Q: The target is a pyridoxamine 5'-phosphate oxidase family protein from Nocardia.

Target sequence: MPESLRWLAGAPFGRVVFTENALPAVRPMYHLVDDDRVVIHGQLGSVLPRGHEQVVTYAADEIDPTTRLGWLVTVTGLAGPVTDPAEIERYQSLLNRLIPLPHDQVIRISCEFVAGIELVSSTLPRAAD

Starting minibinder: SNEAIIAELDAMLEFIQEAEAKGGKDRKIKVALDLGGNYLESTDDKEMIAFLEEQKRKAEALQ

Predicted complex (target, then binder):
């Protein structure tokens, strides 16, 4: 498991970027990371309007605006509906603790390209500092 | 699709090349990349660029 997916798992909020009617669309999302996949609400079918798979990018970050240090993760991969009833029920229960959208579609994103960037300080305190 | 992957690879290359050119001394960039099971964790800009260029060439060849 790349370290970047662990950062993503620790931050429950991000955004999905996808194409809707030949235009870019961005939706804020609460998410889970499970079995190296990103799991989100379908937001009343707006992300996958006909349940068809499409490639999306999911992004989350925690960059401190004062220090300008932190991390950003993007995940690009195929988004599709979760169809197994037991998985749907489990994911709906978990997602609804973050934002209650009962009976909403559950979408799972394959992590085909995971890109994590960490901005860290290169200046460490010296023993005299 | 390969188009989305190539776009993300291009964005990463541009970001790293600009950060290298501007040379900020007080911050380092660390990447953790996974593309279809091809892994890289690095703080070395040259290593990052070489990896991303190779993955881009592979993705373009599949189109």
């Amino acid at each position: 498991m790349p370290e970047s997916l662990r950062w993503l798992a620790g931050a429950p909020f991000g955004r999905v970027v996808f194409t809707e009617n030949a235009l870019p669309a961005v939706r804020p999302m609460y998410h889970l990371v499970d079995d190296d996949r990103v799991v989100i609400h379908g937001q009343l079918g707006s992300v996958l309007p006909r349940g068809h798979e499409q490639v999306v990018t999911y992004a989350a970050d925690e960059i401190d605006p004062t220090t300008r240090l932190g991390w950003l993760v993007t995940v690009t991969g195929l988004a599709g509906p979760v169809t197994d009833p037991a998985e749907i029920e489990r994911y709906q229960s978990l997602l609804n603790r973050l934002i209650p959208l009962p009976h909403d579609q559950v979408i799972r994103i394959s992590c085909e390209f995971v890109a994590g960037i960490e901005l860290v300080s290169s200046t460490l305190p010296r023993a005299a500092d | 699709s390969n188009e989305a992957i190539i776009a993300e690879l291009d964005a990463m290359l541009e970001f790293i090349q600009e950060a290298e050119a501007k040379g900020g001394k007080d911050r380092k960039i660390k990447v953790a990349l996974d593309l279809g099971g091809n892994y890289l964790e690095s703080t070395d800009d040259k290593e990052m660029i070489a990896f991303l260029e190779e993955q881009k060439r592979k993705a373009e060849a599949l189109q």

A: All the structures and binding outcomes here come from computation, not measurement.

Q: Binder loop residue K25 hydrogen-bonds through its backbone to the target's S122. Does K25Y tend to improve or spoil binding?

A: It is predicted to spoil it, so the starting design stays. The variant finds no reliable placement on the target. A backbone bond need not depend on the side chain, so the cause is unclear.

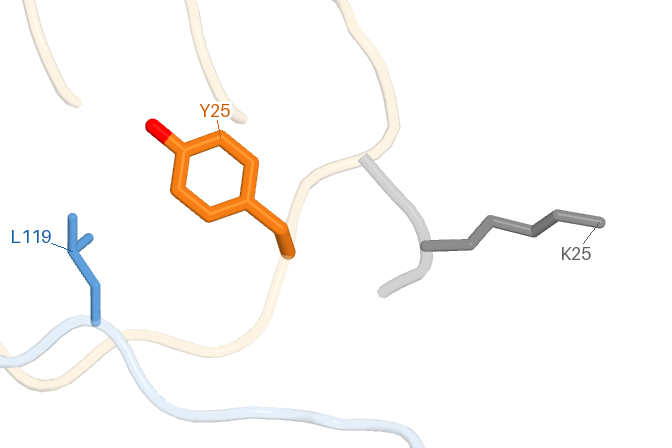
K25Y overlaid on the earlier pose near the target's L119, with the old side chain gray, the new one orange and target residues blue. Throughout, dashed lines are the polar contacts of just the one model drawn; the text follows the consensus of the predictions, so the two can differ.

Q: Binder D26, in that loop, makes backbone hydrogen bonds with the target's S122. D34, on the binder's first strand, touches the target's P2 and pairs backbones with V114. Tell me what D26N with D34S does to affinity.

A: It lowers predicted affinity, and the binding mode becomes uncertain. Each change removes a negative charge, but neither can be blamed individually. Both are dropped.

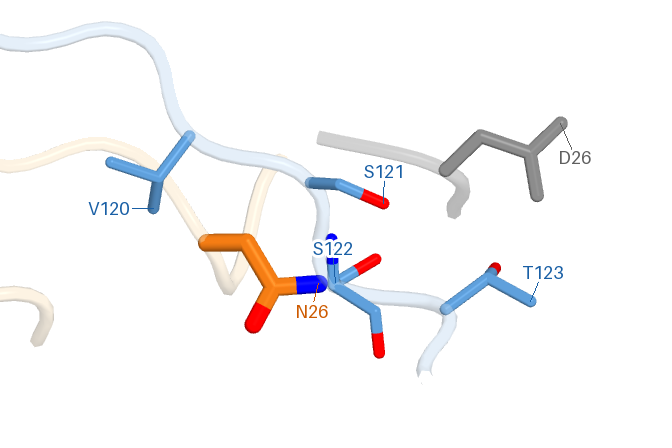
D26N overlaid on the earlier pose, near target residues V120, S121, S122 and T123.

Q: On the binder's first strand, K30 forms a salt bridge with the target's E3 and pairs backbones with E118. Would K30R outcompete the starting design?

A: Yes, the prediction is that it would, making it the best design so far. Arginine keeps the backbone pairing, forms salt bridges with both E3 and E118, and lies against the target's W7. Its longer reach and broad charged tip probably let it serve both glutamates.

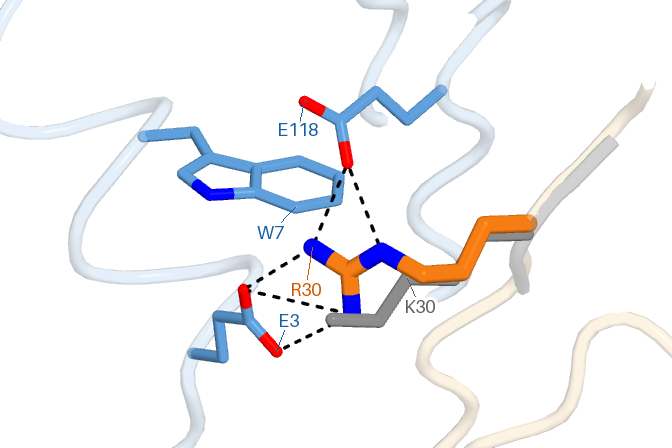
K30R with the target's E3, W7 and E118.

Q: L33, on the same binder strand, rests against the target's A115. What happens to binding with L33A?

A: Predicted binding deteriorates sharply, with no dependable pose, and the change is dropped. In this design, shortening the leucine may leave a gap between binder and target.

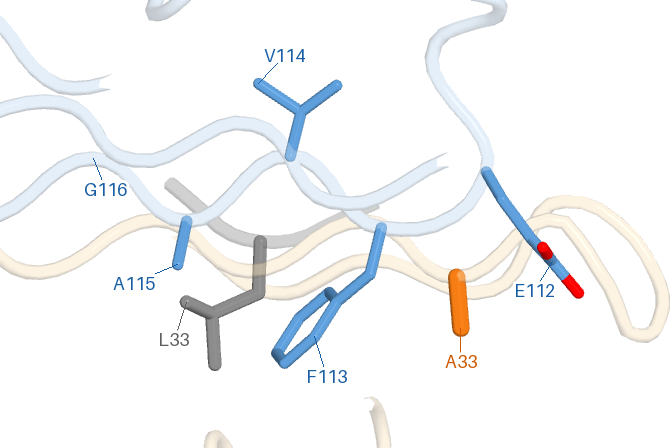
L33A overlaid on the earlier pose, beside target residues E112 to G116.

Q: I16, in the binder's first helix, has no lasting target contact. If I16F were made, would binding suffer?

A: Yes, severely, according to the prediction, so isoleucine stays. The phenylalanine makes no steady contact either, but the pose shifts. Binder I5 and E8 leave the target's T76, and M12 leaves A115, while binder I29 gains L69 and L119. The bulky ring may disturb how the helix sits within the binder.

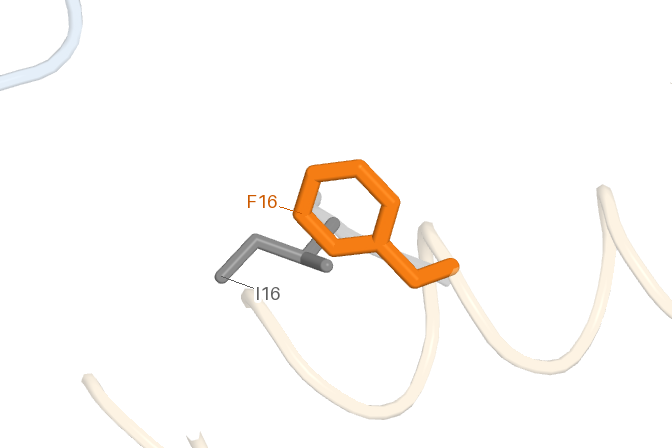
I16F, with no target residue close enough to be drawn.

Q: Earlier in that helix, binder I5 leans on the target's T76. After I5T, does the binder hold the target more or less avidly?

A: Far less avidly in the model, which gives no trustworthy pose. Threonine is smaller and more polar, so it probably weakens a useful hydrophobic contact. I5 stays.

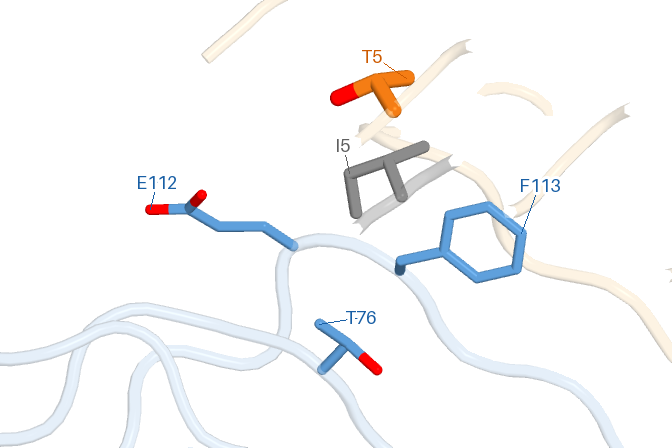
I5T near the target's T76, E112 and F113.

Q: Binder R30 bridges the target's E3 and E118, touches W7 and pairs backbones with E118. Does R30Y tend to improve or spoil binding?

A: It is predicted to spoil it badly, leaving the pose unresolved. Tyrosine cannot form either salt bridge, which suggests that this acidic spot needs a positive charge. Arginine stays.

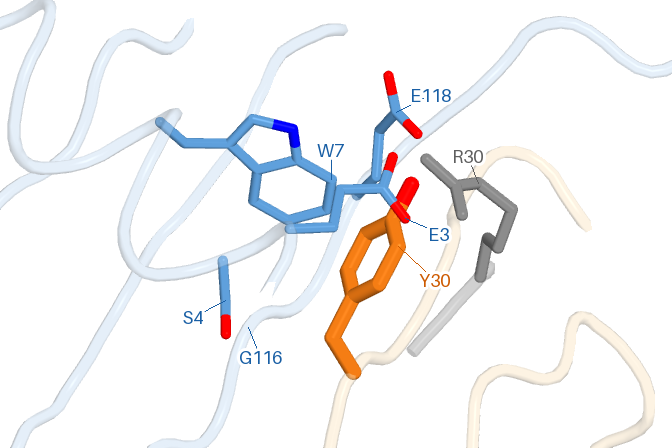
R30Y overlaid on the earlier pose, near the target's E3, W7 and E118.

Q: A32, on the binder's first strand, makes backbone hydrogen bonds to the target's S4 and G116. What does A32I do to affinity?

A: It raises predicted affinity and joins K30R in the best design so far. Isoleucine keeps the G116 pairing and, in place of the S4 bond, nestles against the target's E3 and W7. Binder L33 gains the target's F113, though R30 loses W7. Isoleucine suits strands and probably covers surface that alanine cannot reach.

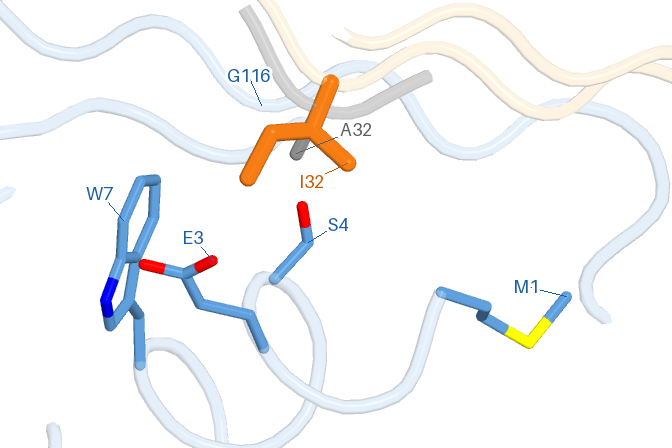
A32I with the target's E3, S4, W7 and G116.

Q: On that binder strand, V31 only grazes the target's G116 and I117, while L33 contacts F113 and A115. Would V31L with L33A outcompete the best design so far?

A: Yes, it is predicted to, and both changes carry forward. L31 and A33 only brush the target, but the binder's helix adjusts. E8 gains a hydrogen bond to the target's T74 and M12 reaches F113, while I5 and E8 leave T76.

L33A alone did badly earlier, so the larger L31 may make up for the lost bulk. However, A32I is now present too, so the credit cannot be assigned.

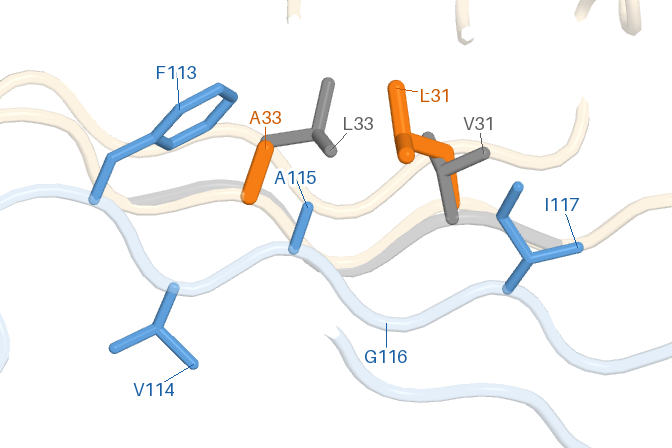
V31L and L33A beside target residues F113 to I117.

Q: Binder R30 still forms salt bridges with the target's E3 and E118. What happens to binding with the reversion R30K?

A: Predicted binding deteriorates greatly, so arginine stays. Lysine keeps the E3 bridge and backbone pairing but loses the E118 bridge, and binder G24 loses its backbone bond to the target's S122. Positive charge alone seems insufficient; reaching both glutamates appears to matter.

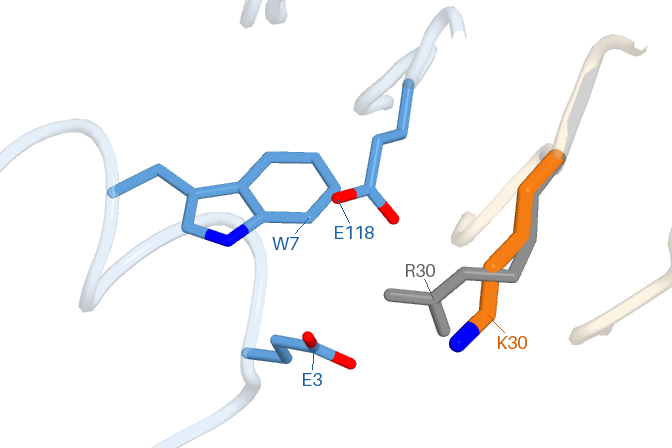
R30K with the target's E3, W7 and E118.

Q: M12, in the binder's first helix, lies against the target's F113, A115 and I117. If M12L were made, would binding suffer?

A: No, predicted binding actually improves, giving a new best design so far. Leucine touches the same residues, so the contacts do not explain the gain. It favors helices and is less flexible than methionine, so it may settle onto this hydrophobic patch at less cost.

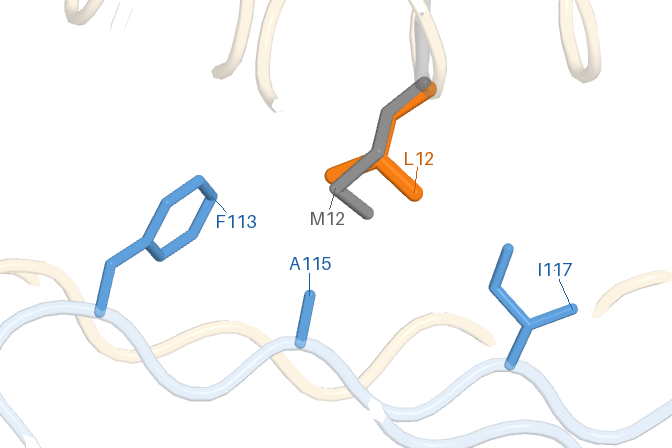
M12L against the target's F113, A115 and I117.

Q: A helical turn away, binder E8 touches the target's F113. After E8V, is binding more or less avid?

A: Less avid, by the prediction, so E8 stays. Valine only skims the target's T57, T74, T76 and F113. Binder L12 loses F113 and A115, and L35 loses E112. A short, branched side chain may seat the helix less well.

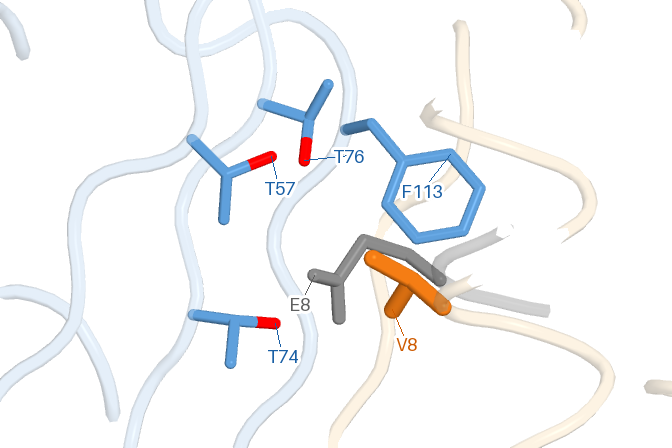
E8V near the target's T57, T74, T76 and F113.

Q: Again replacing binder E8 and its contact with the target's F113, does E8Y tend to improve or spoil binding?

A: It is predicted to spoil it considerably, and it is dropped. Tyrosine hydrogen-bonds to the target's T74, but binder L9 and L12 both lose F113, and L35 loses E112. The new bond apparently cannot repay the lost hydrophobic contacts.

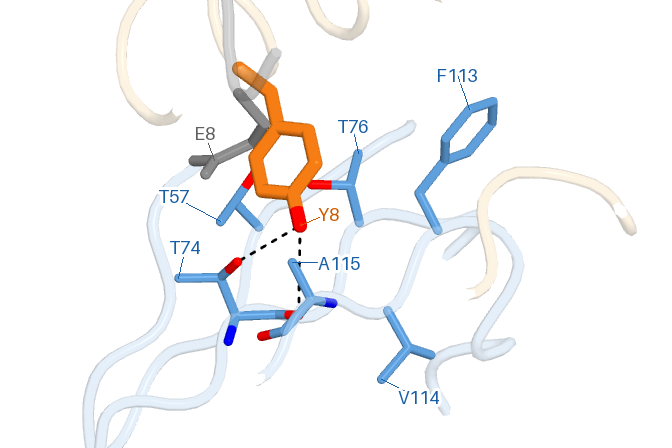
E8Y near the target's T57, T74, T76 and F113.

Q: Binder loop residue G24 just brushes the target's S122, and D34 pairs backbones with V114. What do G24E and D34Q together do to affinity?

A: They lower predicted affinity steeply, and neither is kept. Binder E24 has no steady contact, and Q34 keeps its pairing. The pose shifts, costing binder G36 its backbone bond with the target's E112, L35 its contact there, and F15 its contact with L119. Losing glycine may strain the loop, but either change could be responsible.

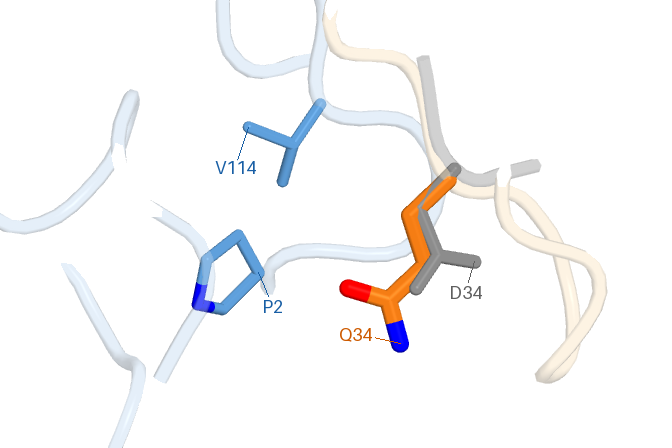
D34Q with the target's P2 and V114.

Q: In the binder's first helix, E8 touches the target's F113 and Q17 makes no regular contact. Would E8V with Q17E outcompete the best design so far?

A: No, it is expected to lose, so neither carries forward. Binder V8 meets the target's T57, and E17 makes no steady contact. As with E8V alone, binder L12 loses F113 and L35 loses E112, so the valine probably accounts for the decline.

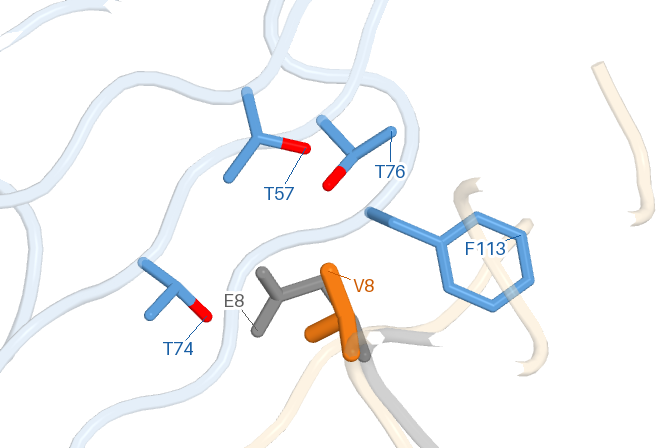
E8V, in the variant with Q17E, near the target's T57, T74, T76 and F113.

Q: Neither I16 in the binder's first helix nor D45 in its second touches the target consistently. What happens to binding with I16F and D45I?

A: Predicted binding deteriorates markedly, and both are dropped. Binder F16 now reaches the target's I117, while I45 makes no steady contact. Binder L12 loses I117, F15 loses L119, and D26 loses a salt bridge with R68. The ring may crowd its neighbors, consistent with I16F alone, though D45I could contribute.

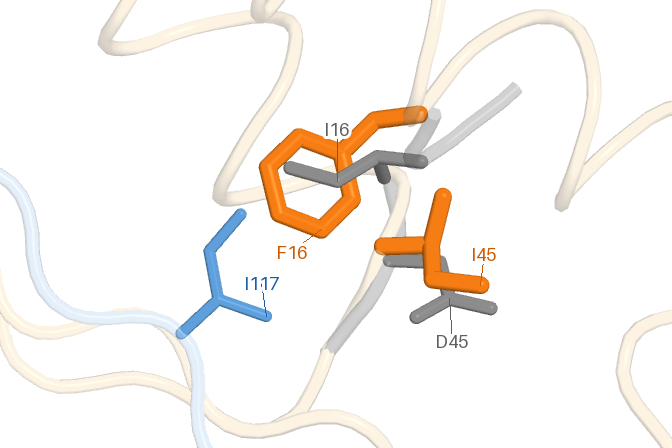
I16F and D45I, with the target's I117.

Q: Binder E8 touches the target's F113, and L35, on the first strand, touches E112 and F113. If E8K and L35M were made, would binding suffer?

A: Yes, predicted binding suffers heavily, so neither is kept. Binder K8 hydrogen-bonds to the target's T76, M35 retains only F113, and L12 loses F113. The two effects cannot be separated, but every variant replacing E8 pulls L12 off that ring.

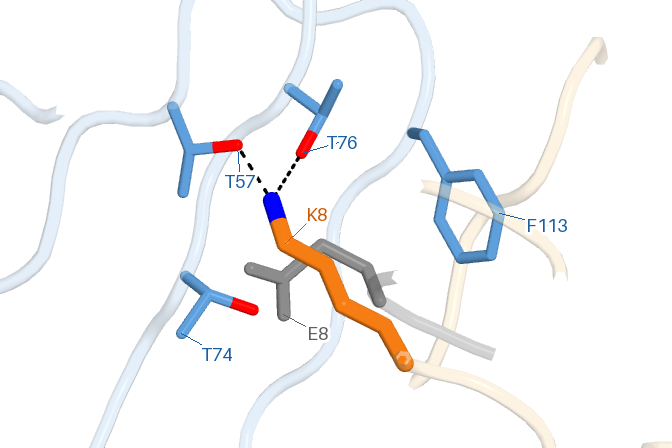
E8K near the target's T57, T74, T76 and F113.

Q: Y39, on the binder's second strand, has no persistent target contact. After Y39T, is binding more or less avid?

A: Apparently neither; predicted binding is about the same, and Y39 stays. Threonine makes no steady contact either, and suits a strand, which may be why it is tolerated.

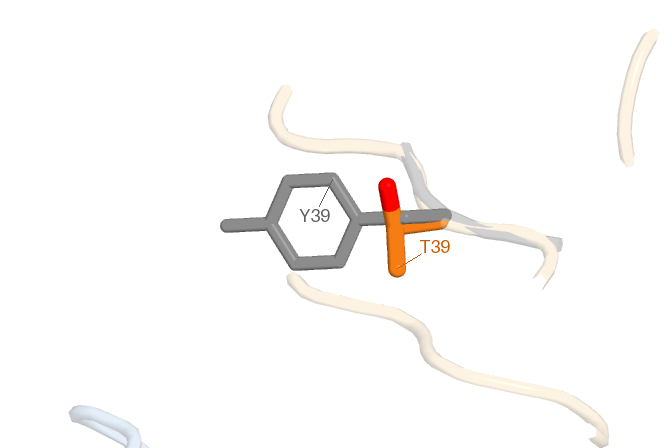
Y39T, with no target residue near enough to be drawn.

Q: Which design is best overall?

A: The one carrying M12L, K30R, V31L, A32I and L33A. It is predicted to bind far better than the start, with a confidently modelled interface.

Final sequence: SNEAIIAELDALLEFIQEAEAKGGKDRKIRLIADLGGNYLESTDDKEMIAFLEEQKRKAEALQ

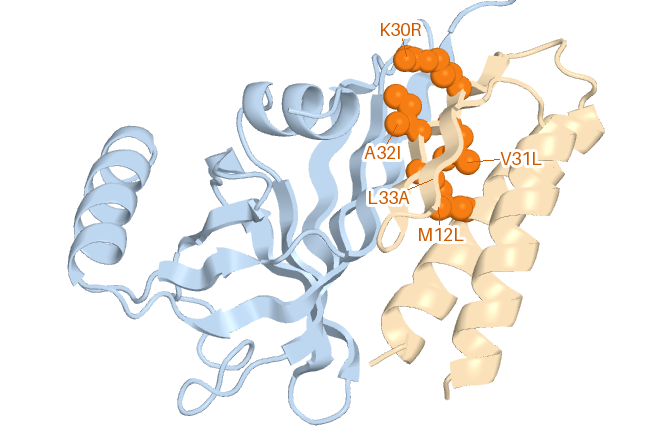
The final complex, with the target pale blue, the binder pale orange and the side chains that differ from the start as orange spheres.

Q: What does this target want from a binder?

A: The predictions favor a strand that pairs with the target's own, through backbone bonds from binder K28, R30, I32, D34 and G36 to V120, E118, G116, V114 and E112. On that strand they favor arginine at 30, spanning the target's E3 and E118, and a branched hydrophobic residue at 32, against W7. Alanine at 33 is favored only in the company of L31 and I32.

Alongside, they favor a helix that covers the target's F113, A115, I117 and L119 with binder I5, L9, L12 and F15, helped by L35 from the strand. Leucine is preferred to methionine at 12, and glutamate to the replacements tried at 8. In the loop, binder D26 and R27 engage the target's R68.

The predictions argue against lysine or tyrosine at binder position 30, threonine at 5 and phenylalanine at 16, and every variant altering the loop at 24 to 26 fares worse. They also disfavor gaining a single hydrogen bond at the expense of the hydrophobic contacts around the target's F113.